The target was the TOPRIM-domain 5S rRNA maturation endonuclease RnmV from Methanonatronarchaeia.

Target sequence: MNQRDIEKAERIEKLLKRLRNENKIVLVEGKNDRKSLKKLNINNEMVLVSENAEPLSTIAEKISRKHNEAIILTDWDPHGDKLSQQLQQVLERYGVTANDVYRRRLKAMLLKEINDVESLHPFYKNLKQNYSWL

Starting binder sequence: SEEEEEISEEEYIEEEIEKVEYKLENYKLQLEESKLALKNNIEEEEREFYEFIRKDSKFNVKELKEELRKLKRELKKLQ

Predicted structure:
Amino acid sequence: MNQRDIEKAERIEKLLKRLRNENKIVLVEGKNDRKSLKKLNINNEMVLVSENAEPLSTIAEKISRKHNEAIILTDWDPHGDKLSQQLQQVLERYGVTANDVYRRRLKAMLLKEINDVESLHPFYKNLKQNYSWL
Amino acid sequence: SEEEEEISEEEYIEEEIEKVEYKLENYKLQLEESKLALKNNIEEEEREFYEFIRKDSKFNVKELKEELRKLKRELKKLQ
């Protein structure tokens, strides 16, 4: 076990703790991503953008009626990268601040290990078990 | 079982190369972004985060370059 892995585990925990305390709508791809986040006690209002029949522009317009900011948590693979960029464009068009900070930091810390939100809960649970003696 | 194979070994290796290239490109960008962030006057918490990211990214760039080299060598053997 190396110091880099310990620091990563601590930084992931800190980031998730901050996300849990946000009072912002969260955009994820599908129901399994939502399920993973709920298991991490992230209970924000969520939109499932890839399981929604409406165009992204319509989703963003509806968000703008009640929200000034939205947190983007699409997967960090090529498809999720493109979707994040598209969501940022439509949200900004409707005056909603697109917050991709959590996605970028999770990607930065986890891309080698996992590339989707669905895997976040099982990965984090395993990580905590492996390093809990510390 | 052989009838369960949908893609050739060459195609499999080509797909693995694409995945590694995606990760390598992202970690290279991350390394540069972290270096730039650390040149700025940032809060201690942010500094600690970017120091971690710089070190982690540098390590992963090295690892992924080696993995990519191995995969390209394997692909060449099939061609």
């Amino acid at each position: 076990m190396n110091q880099r892995d310990i620091e990563k585990a601590e930084r992931i925990e800190k980031l998730l703790k901050r996300l849990r305390n946000e009072n912002k709508i969260v955009l994820v791809e599908g129901k399994n991503d939502r399920k993973s986040l709920k298991k991490l006690n992230i209970n924000n209002e969520m939109v499932l953008v890839s399981e929604n029949a409406e165009p992204l522009s319509t989703i963003a317009e509806k968000i703008s009626r009640k929200h000034n900011e939205a947190i983007i948590l699409t997967d960090w693979d090529p498809h999720g990268d493109k979707l994040s960029q598209q969501l940022q464009q439509v949200l900004e068009r409707y005056g909603v601040t697109a917050n991709d900070v959590y996605r970028r930091r999770l990607k930065a810390m986890l891309l080698k290990e996992i590339n989707d939100v669905e895997s976040l809960h099982p990965f984090y649970k395993n990580l905590k078990q492996n390093y809990s003696w510390l | 079982s052989e009838e369960e194979e949908e893609i050739s070994e060459e195609e499999y290796i080509e797909e693995e190369i694409e995945k590694v290239e995606y990760k390598l490109e992202n970690y290279k960008l991350q390394l540069e972004e972290s270096k730039l962030a650390l040149k700025n006057n940032i809060e201690e918490e942010e500094r600690e985060f970017y120091e971690f990211i710089r070190k982690d990214s540098k390590f992963n760039v090295k690892e992924l370059k080696e993995e990519l080299r191995k995969l390209k060598r394997e692909l060449k053997k099939l061609q």

All structures and binding outcomes described here were predicted computationally rather than measured.

The F52->Y/D56->E mutant ranked higher than the starting design and became the parent sequence. Both substitutions lay in the binder's second helix. Y52 kept the old ring's contacts with target E7 and R11 and exchanged K8 for M109, while E56 retained the salt bridge to target R4 but not to K8. Reaching the hydrophobic M109 may have helped, although the pair gave no way to credit either substitution.

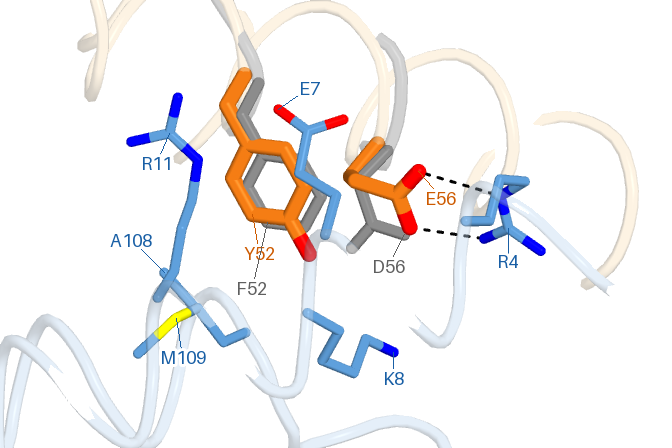
F52->Y/D56->E near target R4, E7, K8, R11 and M109, with old side chains in gray, new ones in orange and target residues in blue. Here and below, any dashes link polar atoms that lie close in one sampled model; some don't hold up in repeat predictions, and the text doesn't count them.

With Y22->F, in the first helix, computed binding went down. The tyrosine had hydrogen-bonded to target D81, K107 and the backbone of the loop residue W76. Phenylalanine still lay against target D77, P78 and L111 but could not make those bonds, which suggested that the hydroxyl anchored the ring in this partly polar site.

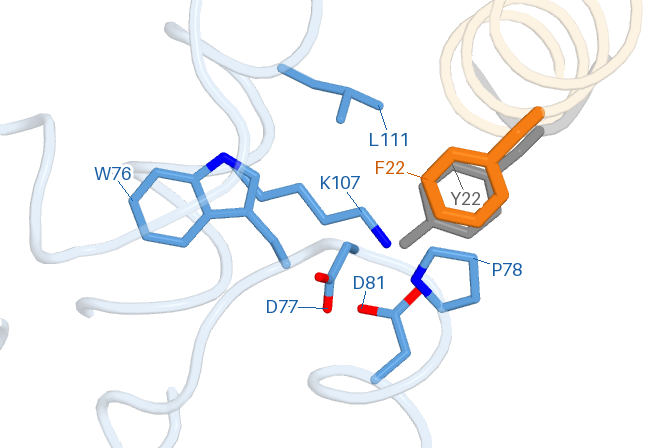
Y22->F with target W76, D77, P78, D81, K107 and L111.

K23->F/N60->Y scored below the parent sequence. In the first helix, F23 contacted target K112 where the lysine had contacted L111. In the second, Y60 also settled against K112, which the asparagine had only grazed. Binder Y22 lost its hold on target W76, D77 and P78, so the added bulk may have shifted the binder, though neither substitution could be singled out.

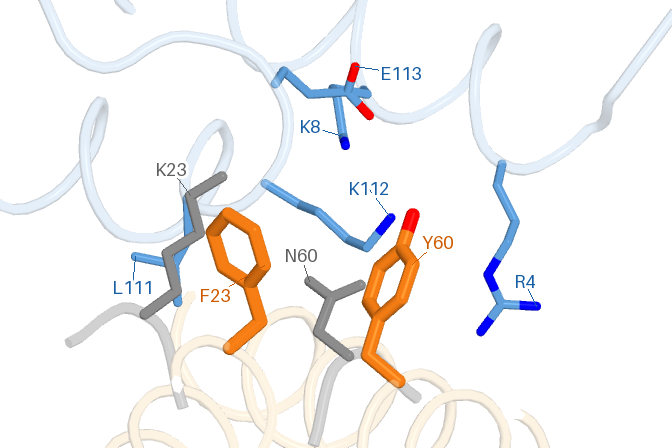
N60->Y and K23->F near target R4, K8, L111, K112 and E113.

The E46->Q mutant was expected to be a weaker binder. This second-helix glutamate had formed a salt bridge with target R105, which the neutral glutamine scarcely reached. Binder E45 turned to R105 and gave up target K14, apparently an inadequate replacement for a negative charge at position 46.

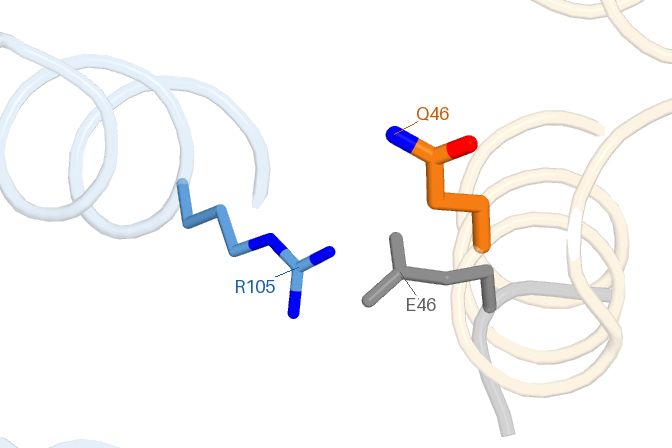
E46->Q beside target R105.

N26->Q also ranked lower. The first-helix asparagine had hydrogen-bonded to target K107 and rested against K107 and L111, whereas glutamine kept only the L111 contact. Nearby, binder Y22 lost its hydrogen bonds to target W76 and K107. The longer amide probably fitted this polar network poorly, despite new salt bridges elsewhere.

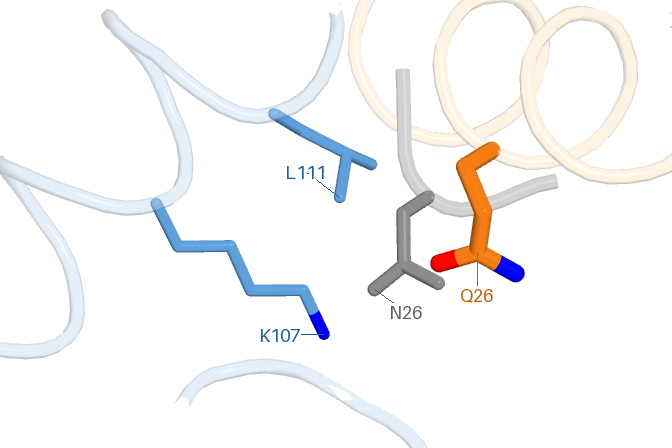
N26->Q with target K107 and L111.

Computed binding went down for E45->F/E63->P, both in the second helix. F45 leaned on target R18 in place of the glutamate's salt bridges to K14 and R18, and P63 lost the salt bridge to target K112. Proline also tends to disrupt helices, so lost charge pairing, backbone strain or both could have been responsible.

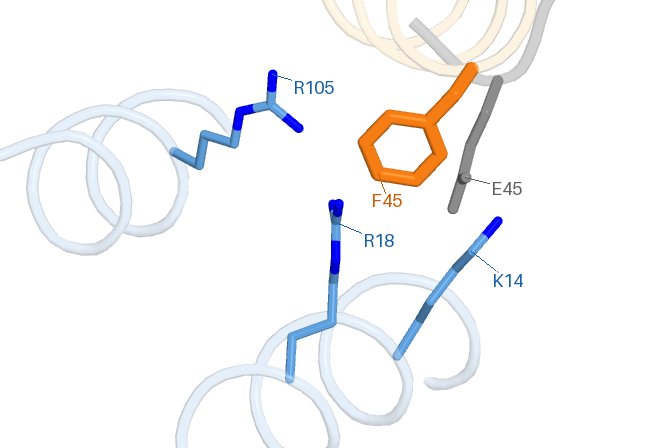
E45->F near target K14, R18 and R105.

F49->W scored above the parent sequence and was carried forward. The second-helix phenylalanine had lain against target R105, and tryptophan extended that contact to A108 and M109. Binder Q30 also regained a hydrogen bond to the backbone of target A108. The larger ring likely covered more of the nonpolar surface beside the arginine.

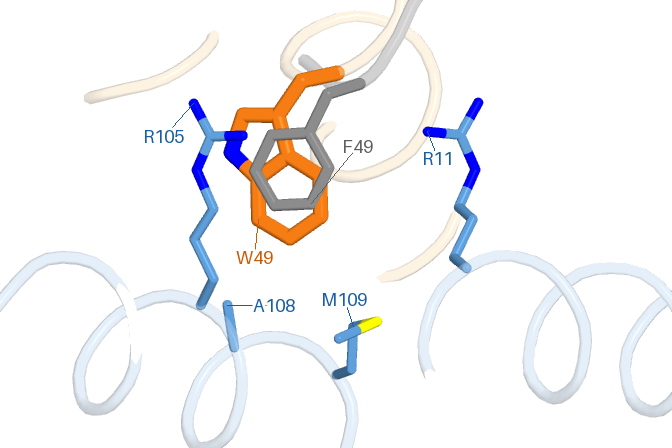
F49->W with target R11, R105, A108 and M109.

Y27->K left computed binding about the same and was not kept. The first-helix tyrosine had rested on target L111 and K112 and hydrogen-bonded to their backbone. Lysine instead bonded to the backbone of target A108, as binder Q30 lost its own bond there. A new contact between binder L64 and target K112 may have offset the missing ring.

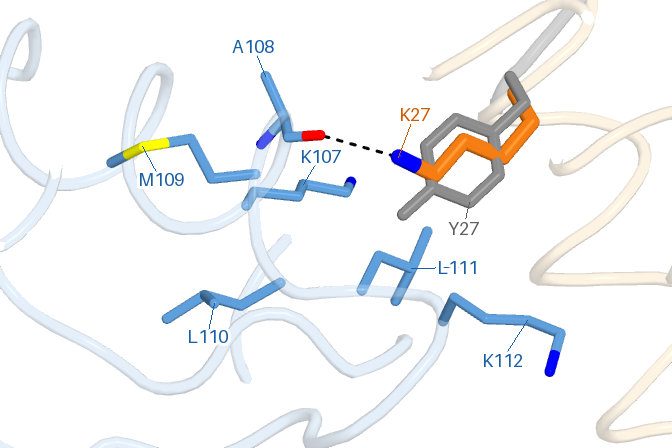
Y27->K beside target residues K107 to K112.

The Y27->R mutant ranked lower than the parent sequence. Like lysine, arginine traded the tyrosine's contacts with target L111 and K112 for a hydrogen bond to the A108 backbone, so that exchange alone did not explain the decline. Here, however, binder E56 came close to target E113, and repulsion between the acids may have contributed.

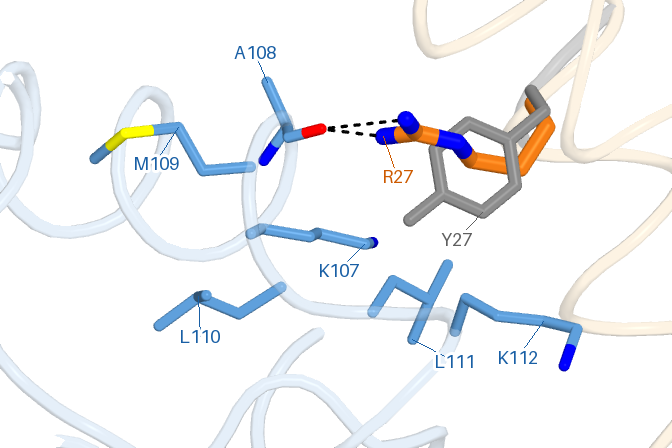
Y27->R beside target residues K107 to K112.

K23->A scored level with the parent sequence, which was retained. Alanine touched target L111 just as lysine had, suggesting that this first-helix position needed neither a long side chain nor a positive charge.

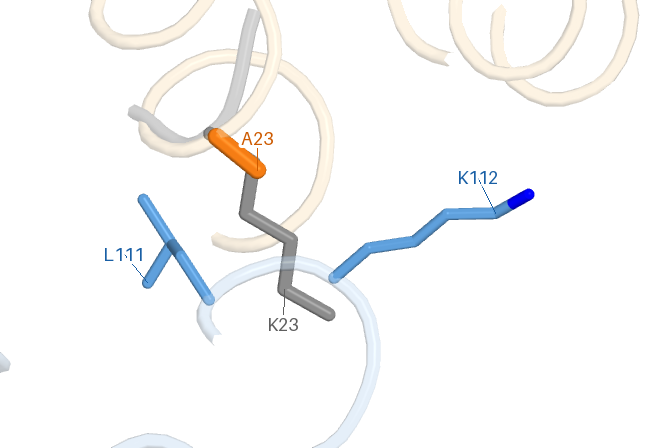
K23->A with target L111 and K112.

For V61->I, computed binding was essentially unchanged, and the substitution was set aside. Neither side chain at this second-helix position made lasting contact with the target. Binder Y52 lost its contact with target M109, at no evident cost.

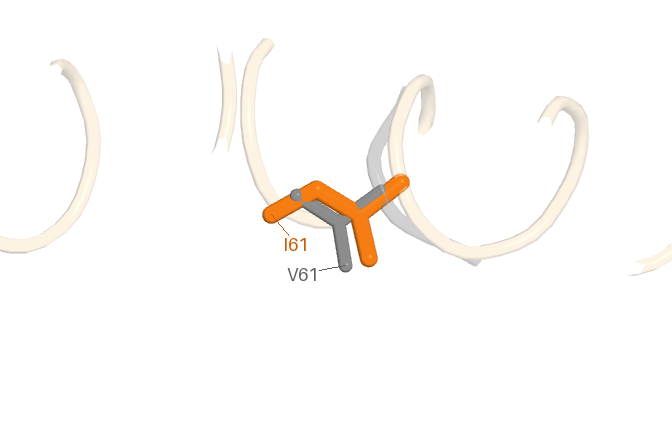
V61->I, with no target residue near enough to be drawn.

The F59->Y mutant ranked alongside the parent sequence and was not adopted. Either ring lay against target R4 from the second helix, and the added hydroxyl found no hydrogen-bonding partner on the target.

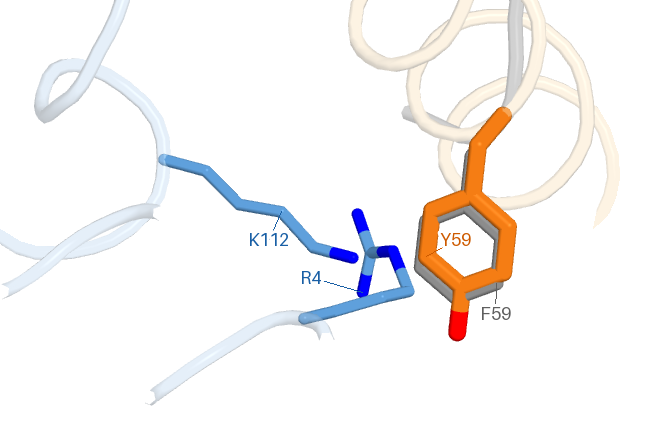
F59->Y near target R4 and K112.

N26->D/Y52->M was expected to be a weaker binder. D26 replaced the hydrogen bond to target K107 with a salt bridge but sat close to the like-charged target D81, and binder Y22 lost its bond to the target W76 backbone. M52 kept contact with target R11 and M109 but not E7. Repulsion at position 26 and loss of the ring at 52 were both plausible causes.

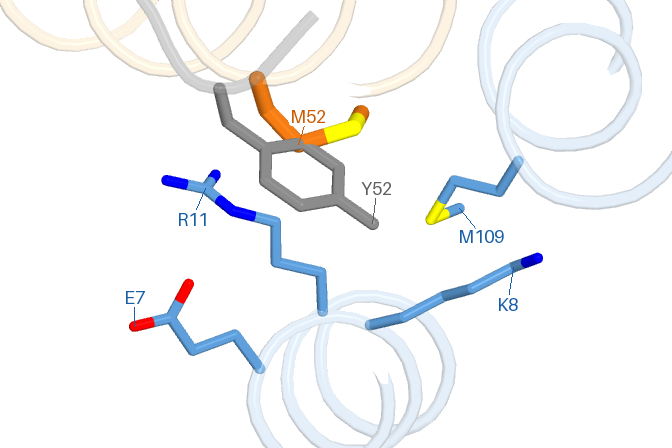
Y52->M with target E7, K8, R11 and M109.

E46->D/E63->K scored below the parent sequence. The shorter D46 preserved the salt bridge to target R105, whereas K63 lost the glutamate's salt bridge to target K112 and hardly met that residue. Placing a lysine opposite a lysine seemed the likelier cause, although the two second-helix substitutions were not separated.

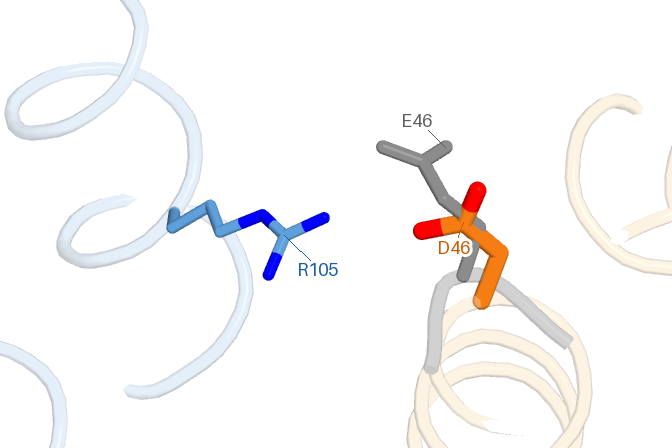
E46->D beside target R105.

With Q30->F, computed binding went up, and this mutant became the parent sequence. The first-helix glutamine had touched target A108 and hydrogen-bonded to its backbone. Phenylalanine lay across both K107 and A108, while binder Y27 took over the backbone bond and binder E33 gained a salt bridge to target R104. The ring may thus have added nonpolar contact at little polar cost.

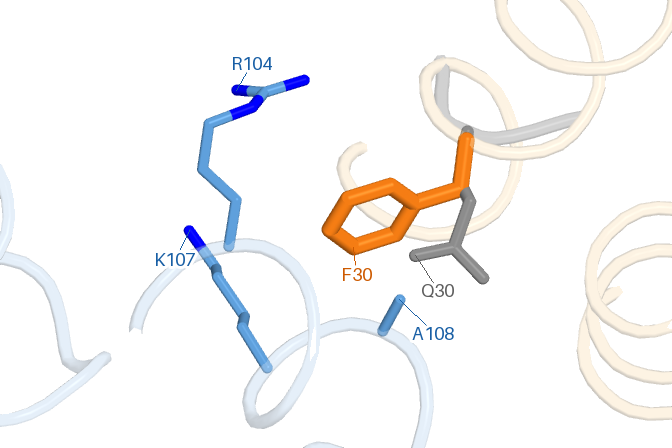
Q30->F with target R104, K107 and A108.

E48->N ranked about equal to the parent sequence and was not carried forward. The second-helix glutamate had only brushed target R11, and asparagine hydrogen-bonded to it. The new bond brought no evident benefit, perhaps because it came at the expense of a negative charge near the arginine.

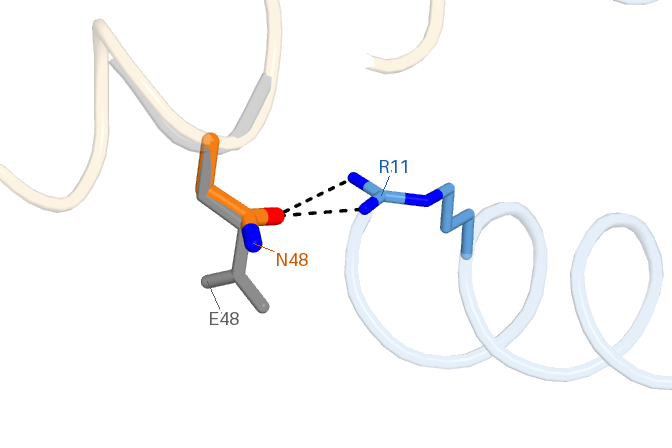
E48->N beside target R11.

The I53->M mutant was expected to bind about as well as the parent sequence, which stayed in place. Both hydrophobic side chains reached target A108 from the second helix. Added contacts of binder W49 with target A108 and binder E56 with target K8 made no apparent difference.

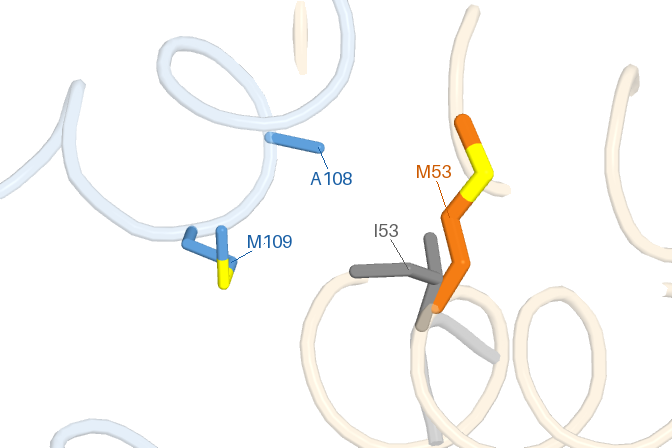
I53->M with target A108 and M109.

Computed binding held steady with E45->D, and the substitution was not kept. The shorter acid no longer reached target K14 or R18. The salt bridges made by the glutamate therefore seemed to contribute little, as is common for exposed charge pairs.

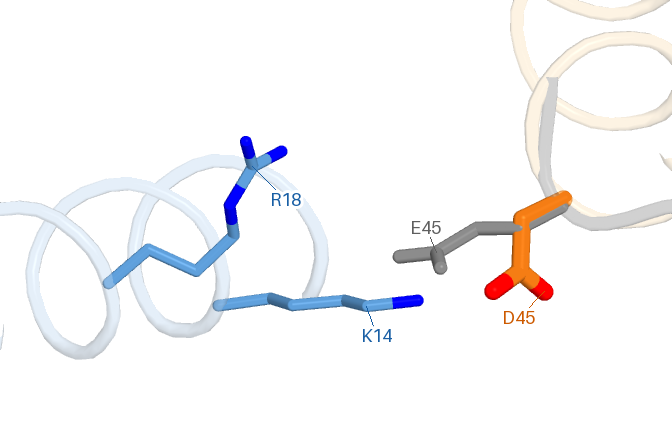
E45->D near target K14 and R18.

Y52->F, a return to the starting residue, scored on a par with the parent sequence and did not replace it. Phenylalanine kept the contacts with target E7, R11 and M109 and added K8, so the hydroxyl appeared dispensable. This hinted that D56->E had mattered more in the first mutant, although the surrounding sequence had since changed.

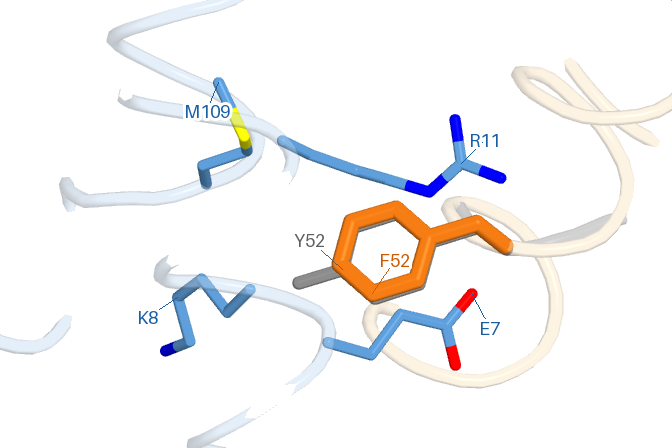
Y52->F with target E7, K8, R11 and M109.

The best design overall carried Q30->F/F49->W/F52->Y/D56->E. It ranked far higher than the starting design, and its interface was predicted with confidence.

Final binder sequence: SEEEEEISEEEYIEEEIEKVEYKLENYKLFLEESKLALKNNIEEEEREWYEYIRKESKFNVKELKEELRKLKRELKKLQ

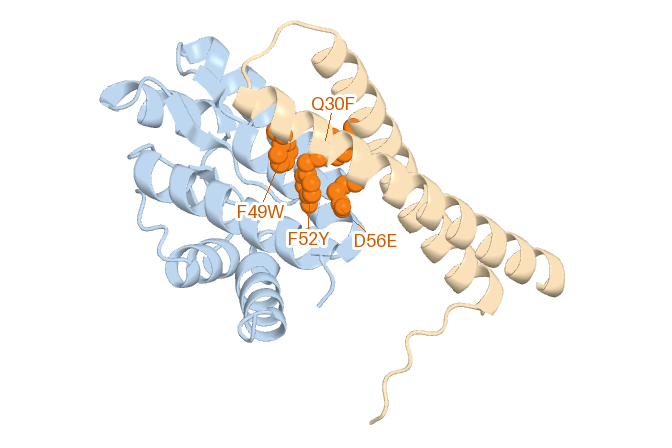
The final complex, with the target in pale blue, the binder in pale orange and side chains that differ from the start as orange spheres.

Taken together, the predictions favored aromatic coverage of the target helix spanning R105 to K112, supported by well-placed polar groups. The single substitutions that raised computed binding put tryptophan at binder position 49, against target R105 and M109, and phenylalanine at 30, against target K107 and A108. Binder position 22 called for tyrosine, whose hydroxyl could bond to target W76, D81 and K107, and position 26 did best with asparagine facing target K107. Acidic residues were favored at binder 46, opposite target R105, and probably at 63, opposite target K112. Glutamate at binder 56 paired with target R4, though its contribution was never isolated. Either tyrosine or phenylalanine served at binder 52 and 59, and either isoleucine or methionine at 53, while positions 23, 45, 48 and 61 each tolerated a modest change.

The predictions disfavored removing the hydroxyl at binder 22, lengthening the amide at 26, neutralizing 46 and placing arginine at 27, where lysine was tolerated. On the less certain evidence of paired substitutions, they also argued against large rings at both 23 and 60, proline or lysine at 63, and an acid at 26 beside target D81.